Researcher: The target is the bacterial ribosomal silencing factor RsfS: MHCLTTEKSHLAINSKERVQSCIDACHSRNALDVVALDISGLTTIADYFIICSGTSEIQMRAVAEAVEDVFDKEKLPCRREGTGKWLLVDGGDVIIHIFHEDTRRFYELEKLWADAKVMGD
The starting nanobody, numbered sequentially along the chain, is: QVQLQESGGGLVQAGGSLRLSCAASGSGDTLDLMGWYRQAPGKQRELVAVILEGATYYADSVKGRFTISRDNAKNTVYLQMDSLRPEDTAVYYCNAANLLNLGDNYWGQGTQVTVSS

Here is the predicted structure of the unmutated complex.
Amino acid sequence: MHCLTTEKSHLAINSKERVQSCIDACHSRNALDVVALDISGLTTIADYFIICSGTSEIQMRAVAEAVEDVFDKEKLPCRREGTGKWLLVDGGDVIIHIFHEDTRRFYELEKLWADAKVMGD
Amino acid sequence: QVQLQESGGGLVQAGGSLRLSCAASGSGDTLDLMGWYRQAPGKQRELVAVILEGATYYADSVKGRFTISRDNAKNTVYLQMDSLRPEDTAVYYCNAANLLNLGDNYWGQGTQVTVSS
């Protein structure tokens, strides 16, 4: 199941509990190194990034599906983007990046906001 | 379609400086993350520095010697490289990406930097 994008103002409601649900969804499919970042004061792109890894493209797609289910069950819009070794689920104020391990090391996306870590393991 | 053009590479002695430029042509307002990567002979391409809305990150090997900056009016990112070392010798590539549309991830053709001892 895939989410559909709707209105931005609906997605501006406090996202912290949704972040935890997405972290749990990532772990339910054995995602690695799940990190959540509060970037709401640092950029206009989103309030939260969640960054995690999979060891195969099949696992990465399973992680994306589990995250999409969080939004579907809450009747919130989202969209999936990307292919291969870098996927994202765009939930508006919360963006989940799912990398193959090698691709994550290459881009080091989370290092841009190293001090923003909120939760994850 | 976005095109990235690097310039400013060349030959320099150890301890010297170079300034790389990367100009983006096309729709630059859809590219939020810009940065520099490098590839030395026999090595994989590696991150040097990235910038997004004033936030910056530098690889440990260049921190304190290199400075990334961006001119949004010109859609251009710069890398000021000071106190250059022979191990900085590499082809330097510009990267620009949209973090919400992963199909918008562009690379330049690269510019050679050679640091002689």

Modeller: All structures and binding outcomes here are predictions, with no experiments behind them.

Researcher: Suppose the binder takes Asn95 to Gln, Leu102 to Val and Asn105 to Asp, all in CDR3. What happens to binding?

Modeller: It would probably weaken, so the starting design remains the parent. Val102 keeps the target's Trp86 and Leu88 but loses Gly82, Leu87 and a backbone hydrogen bond to Glu81. Asp105 drops the hydrogen bond to target Tyr107, and Gln95 finds no lasting partner. Any of these could contribute.

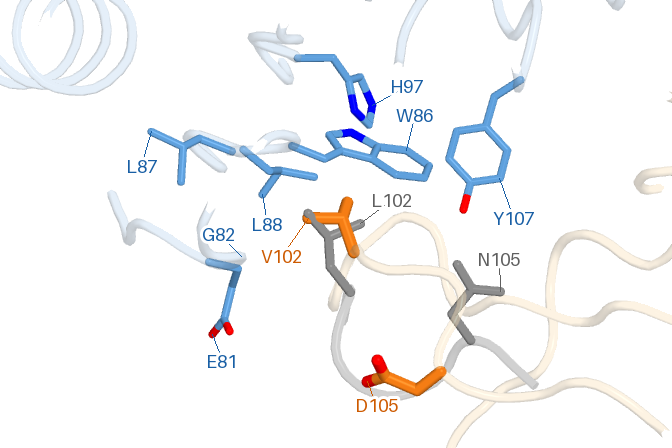
Leu102 to Val and Asn105 to Asp near Trp86, Leu88 and Tyr107, with old side chains gray, new ones orange and target residues blue. The close-ups each come from a single predicted structure, whose polar contacts are dashed; the discussion ignores those that don't recur across predictions.

Researcher: How would you characterise Glu53 to Ser in CDR2, with Leu100 to Ser and Asn101 to Ser in CDR3?

Modeller: The predicted complex is greatly destabilised, with no reliable placement for the binder. In the parent, Glu53 hydrogen-bonds to the target's Thr43 and Thr44, Leu100 lies against Ile45 and Ile95, and Asn101 grazes Glu81. Serine may be too short to replace the first two.

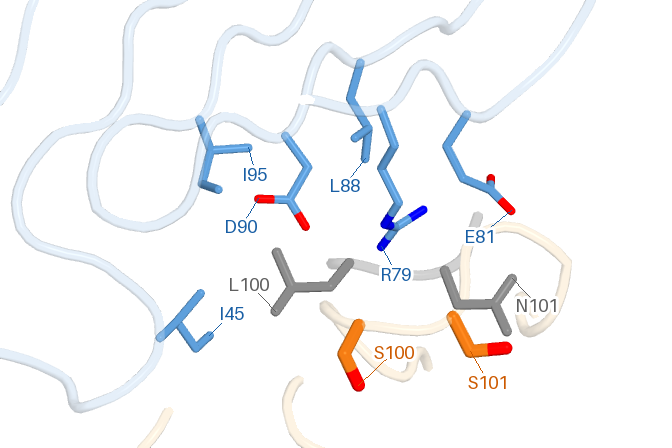
Leu100 to Ser and Asn101 to Ser, overlaid on the parent's pose, near Ile45, Glu81 and Ile95.

Researcher: Are Leu33 to Ile in CDR1 and Leu99 to Ile in CDR3 bad news?

Modeller: No, predicted binding is about the same, and the parent stays. Ile33 meets the target's Tyr107. Ile99 keeps Phe49 and Leu109 while trading Trp86 for Ile45 and His97, so this largely hydrophobic patch seems to accept either shape.

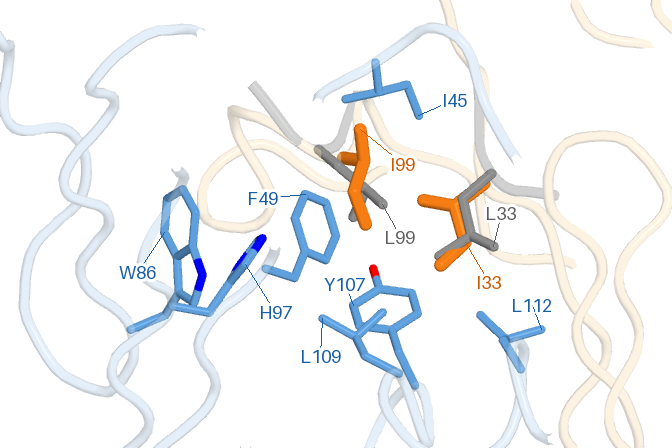
Leu99 to Ile and Leu33 to Ile among Phe49, Trp86, Tyr107 and Leu109.

Researcher: Suppose the only change is Leu99 to Ser?

Modeller: Binding would likely weaken sharply, and no dependable pose emerges. Leucine nestles among the target's Phe49, Trp86 and Leu109. Since isoleucine is tolerated and small, polar serine is not, the position appears to need hydrophobic bulk.

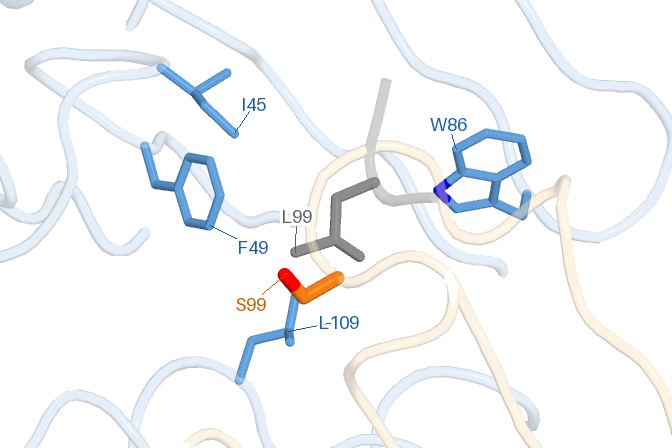
Leu99 to Ser beside Ile45, Phe49, Trp86 and Leu109.

Researcher: What is the impact of Gly103 to Asp, in CDR3?

Modeller: The modelled complex is stabilised, and this becomes the parent. The contacts don't explain why: glycine only brushes the target's Glu81, and aspartate puts a like charge near it.

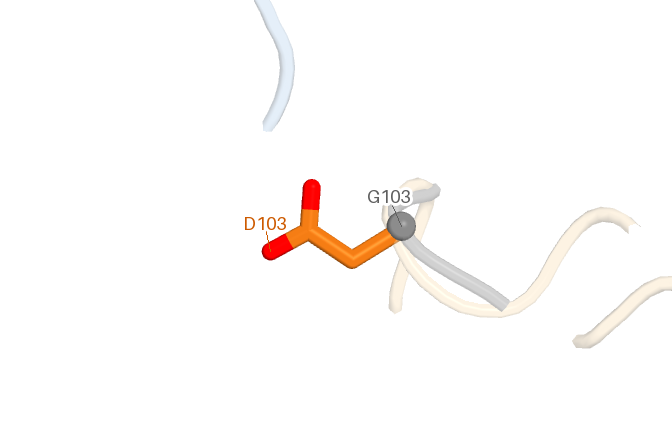
Gly103 to Asp, with no target residue close enough to be drawn.

Researcher: Do Ala55 to Thr and Tyr57 to Asp, in CDR2, hurt?

Modeller: Yes, predicted binding suffers badly. Thr55 touches the target's Leu112 as alanine does. Asp57 keeps Lys111 but loses Leu112 and tyrosine's hydrogen bond to Glu108. An acid may be unwelcome near that glutamate, though neither change is tested alone.

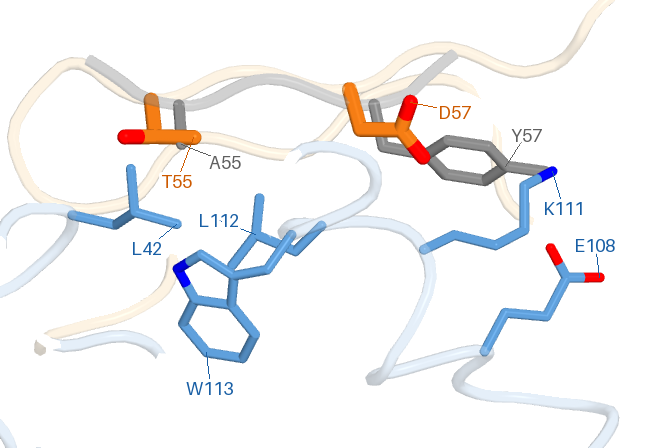
Tyr57 to Asp and Ala55 to Thr near Glu108, Lys111 and Leu112.

Researcher: Suppose we introduce Leu52 to Val and Ala55 to Arg in CDR2, plus Leu102 to Pro?

Modeller: Binding would likely improve, and all three carry forward. Arg55 reaches much further than alanine, forming a salt bridge with the target's Asp115, hydrogen-bonding to the Leu112 backbone and resting against Trp113. Val52 retains only Leu112. Pro102 covers Glu81, Gly82, Trp86 and Leu88, and may stiffen the loop. The credit belongs to the set.

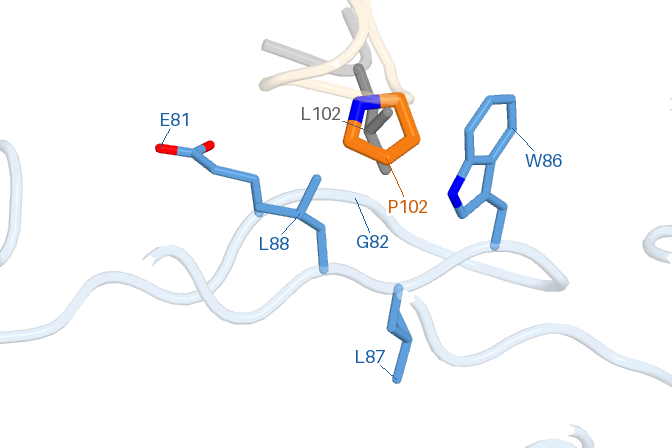
Leu102 to Pro against Glu81, Gly82, Trp86 and Leu88.

Researcher: How would you characterise Asp32 to Arg in CDR1, with Glu53 to Ala?

Modeller: The bound state is predicted to be far less stable. Alanine cannot make glutamate's hydrogen bonds to the target's Thr43 and Thr44, while Arg32 gives up only a faint touch on Ile45. That suggests position 53 matters more, without isolating it.

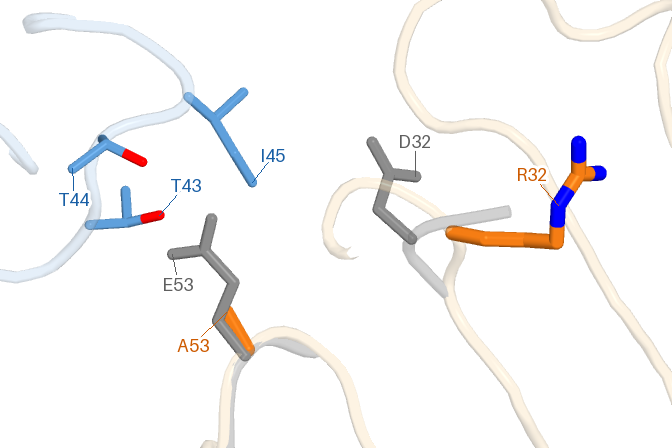
Glu53 to Ala and Asp32 to Arg beside Thr43, Thr44 and Ile45.

Researcher: Is Asn101 to Ser bad news on its own?

Modeller: No, it is neutral in the prediction, and the parent stays. Contact with the target's Glu81 fades at little cost, which suggests the earlier triple-serine result owes more to positions 53 and 100.

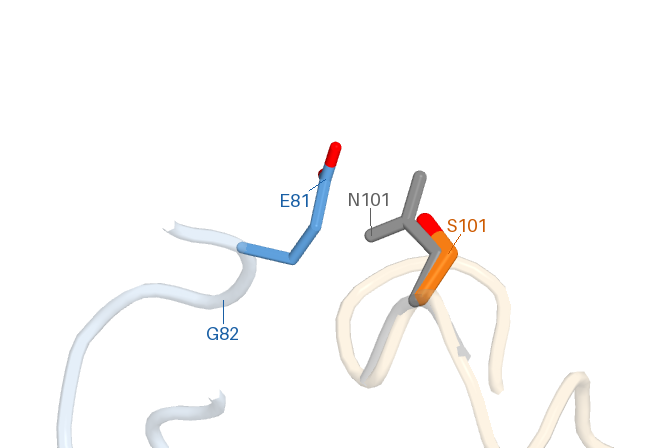
Asn101 to Ser near Glu81 and Gly82.

Researcher: Suppose we combine Asp32 to Thr, Tyr57 to Thr and Pro102 to Leu?

Modeller: Binding would probably weaken. Thr32 has no stable partner, and Thr57 keeps the target's Lys111 and Leu112 but loses Glu108. Leu102 trades Glu81 for Leu87, while its binder neighbours Asn101 and Asp103 lose contacts. Proline may help position that stretch, but the causes are mixed.

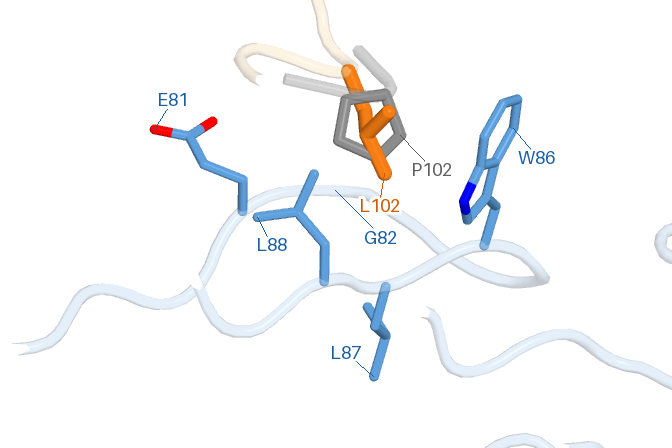
Pro102 to Leu beside Glu81, Trp86, Leu87 and Leu88.

Researcher: What impact does Tyr57 to Ser have?

Modeller: The modelled complex is essentially unaltered, so tyrosine stays. Serine loses the hydrogen bond to the target's Glu108 but still touches Lys111 and Leu112. The ring looks dispensable, so its loss alone is unlikely to explain the aspartate and threonine rounds.

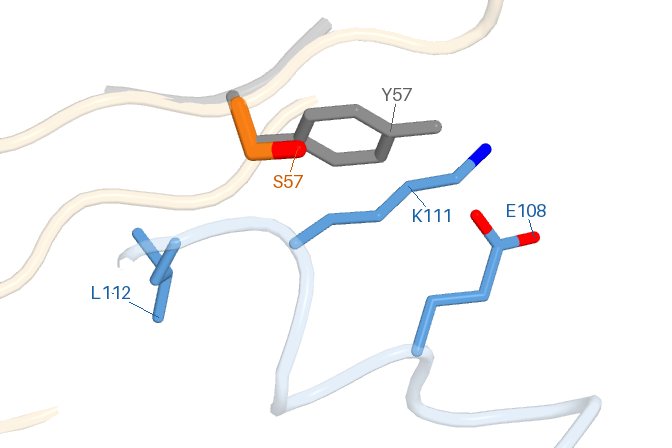
Tyr57 to Ser near Glu108, Lys111 and Leu112.

Researcher: Are Leu33 to Arg and Leu100 to Arg bad news?

Modeller: No, predicted binding rises, and both join the parent. Arg33 replaces glancing contacts with a hydrogen bond to the backbone of target Tyr107. Arg100 still lies against Ile95, and adds a salt bridge to Asp90 and hydrogen bonds to the Ile45 and Gly92 backbones. Its long stem can stand in for leucine while its charged tip reaches polar partners.

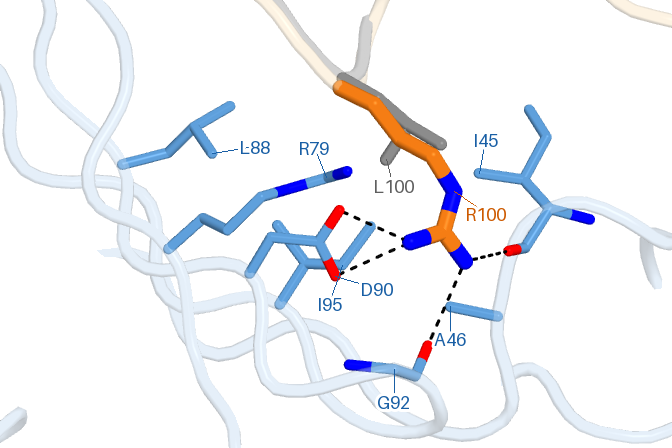
Leu100 to Arg among Ile45, Asp90, Gly92 and Ile95.

Researcher: Suppose Val52 to Ser is introduced?

Modeller: Probably little change, and valine stays. Serine only skims the target's Leu112, but the binder's Arg33 and Val50 move into contact with it, perhaps compensating.

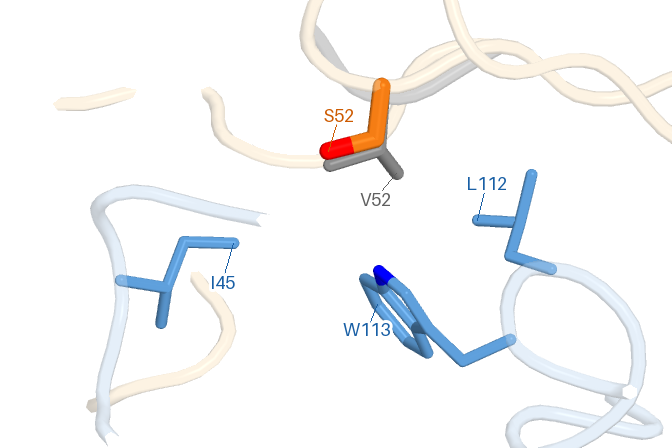
Val52 to Ser near Ile45, Leu112 and Trp113.

Researcher: How would you characterise Arg33 to Leu, Asn95 to Trp and Asn105 to Pro together?

Modeller: The predicted complex is strongly destabilised. Positions 33 and 105 both lose hydrogen bonds to the target's Tyr107, although Trp95 and Pro105 now press against it. Tryptophan's bulk or proline's rigid backbone might also distort the base of CDR3.

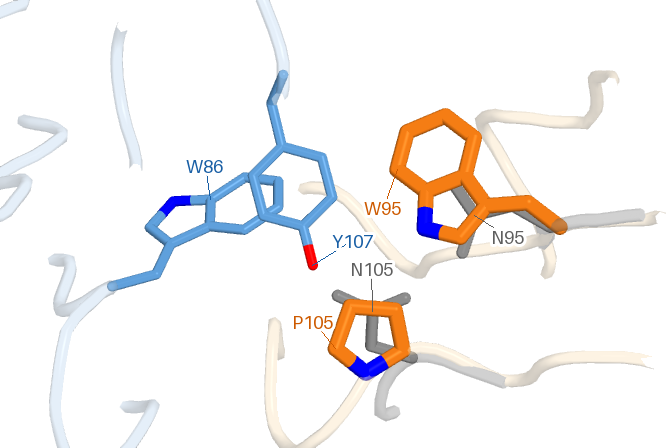
Asn105 to Pro and Asn95 to Trp beside Trp86 and Tyr107.

Researcher: Does Arg33 to Ile hurt?

Modeller: No, predicted binding holds about level, and arginine stays. Isoleucine exchanges the hydrogen bond to target Tyr107 for hydrophobic contact with Leu112. This hints that Arg100 supplies more of the gain from the arginine pair.

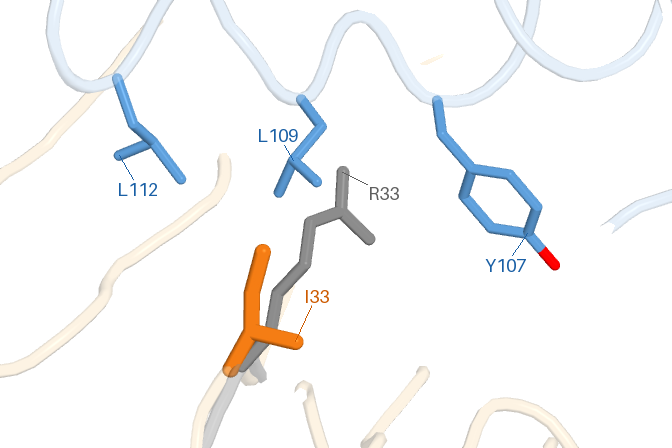
Arg33 to Ile near Tyr107, Leu109 and Leu112.

Researcher: Suppose we make Asn105 to Thr?

Modeller: Binding would likely change little, so asparagine stays. Threonine just grazes the target's Trp86 and Tyr107, without the hydrogen bond. Losing that bond therefore seems insufficient to explain the aspartate and proline rounds.

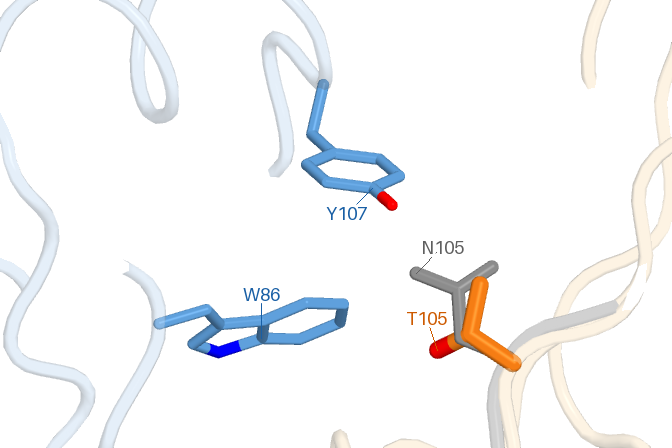
Asn105 to Thr beside Trp86 and Tyr107.

Researcher: What is the impact of Glu53 to Asp with Asn101 to Leu?

Modeller: The modelled bound state is much the same, and neither is kept. The shorter acid still hydrogen-bonds to the target's Thr43 and the Thr44 backbone, which may be enough. Leu101 rests on Glu81 as asparagine does.

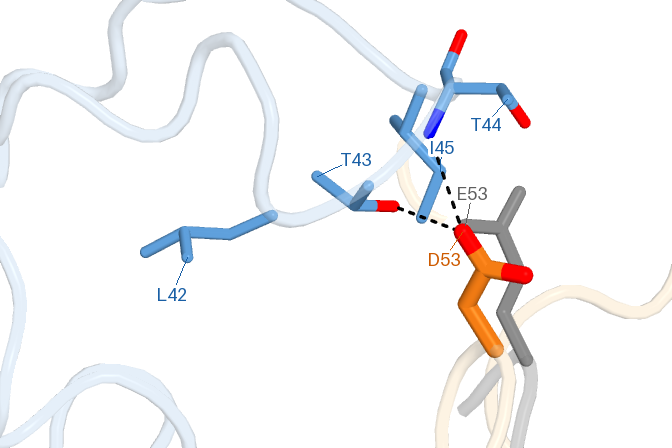
Glu53 to Asp beside Thr43 and Thr44.

Researcher: Is Val50 to Thr, in CDR2, bad news?

Modeller: No, the prediction is neutral, and the parent stays. Threonine, close to valine in shape, sits more firmly against the target's Leu112, while the binder's Arg55 loses its packing there.

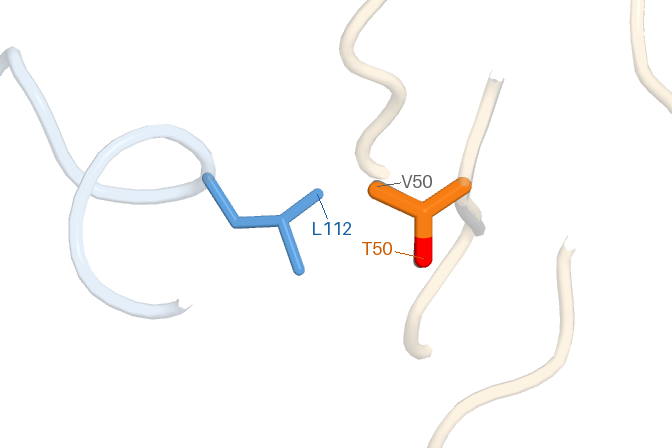
Val50 to Thr beside Leu112.

Researcher: Which design is best overall?

Modeller: The parent from round twelve, predicted to bind far better than the start. It carries Leu33 to Arg, Leu52 to Val, Ala55 to Arg, Leu100 to Arg, Leu102 to Pro and Gly103 to Asp, the last of which now hydrogen-bonds to the target's Thr83.
Its sequence is: QVQLQESGGGLVQAGGSLRLSCAASGSGDTLDRMGWYRQAPGKQRELVAVIVEGRTYYADSVKGRFTISRDNAKNTVYLQMDSLRPEDTAVYYCNAANLRNPDDNYWGQGTQVTVSS

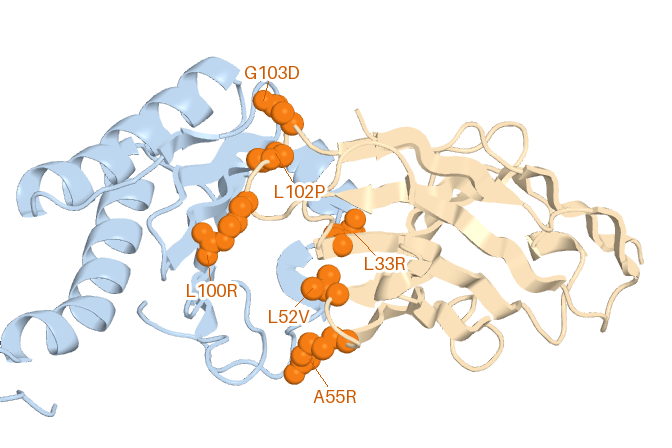
The whole final complex, with the target pale blue, the binder pale orange and side chains that differ from the start as orange spheres.

Researcher: So what does this target want from a binder?

Modeller: The predictions favour a hydrophobic centre with charged partners around it. Binder position 99 wants leucine or isoleucine against the patch around the target's Leu109, and position 53 an acid facing Thr43 and Thr44. Arginines at 55 and 100 reach the target's Asp115 and Asp90, and proline at 102 covers Trp86 and Leu88, though each arrives alongside other changes. Aspartate at 103 helps by itself. The binder's framework residues Tyr37, Arg45 and Trp107 add packing around target Phe106.

Binder positions 33, 50, 52, 57, 101 and 105 tolerate the single substitutions tried. The clearest thing to avoid is serine at 99. On evidence from combined changes only, the predictions also disfavour serine or alanine at 53, serine at 100, aspartate at 57, and altering 95 and 105 together.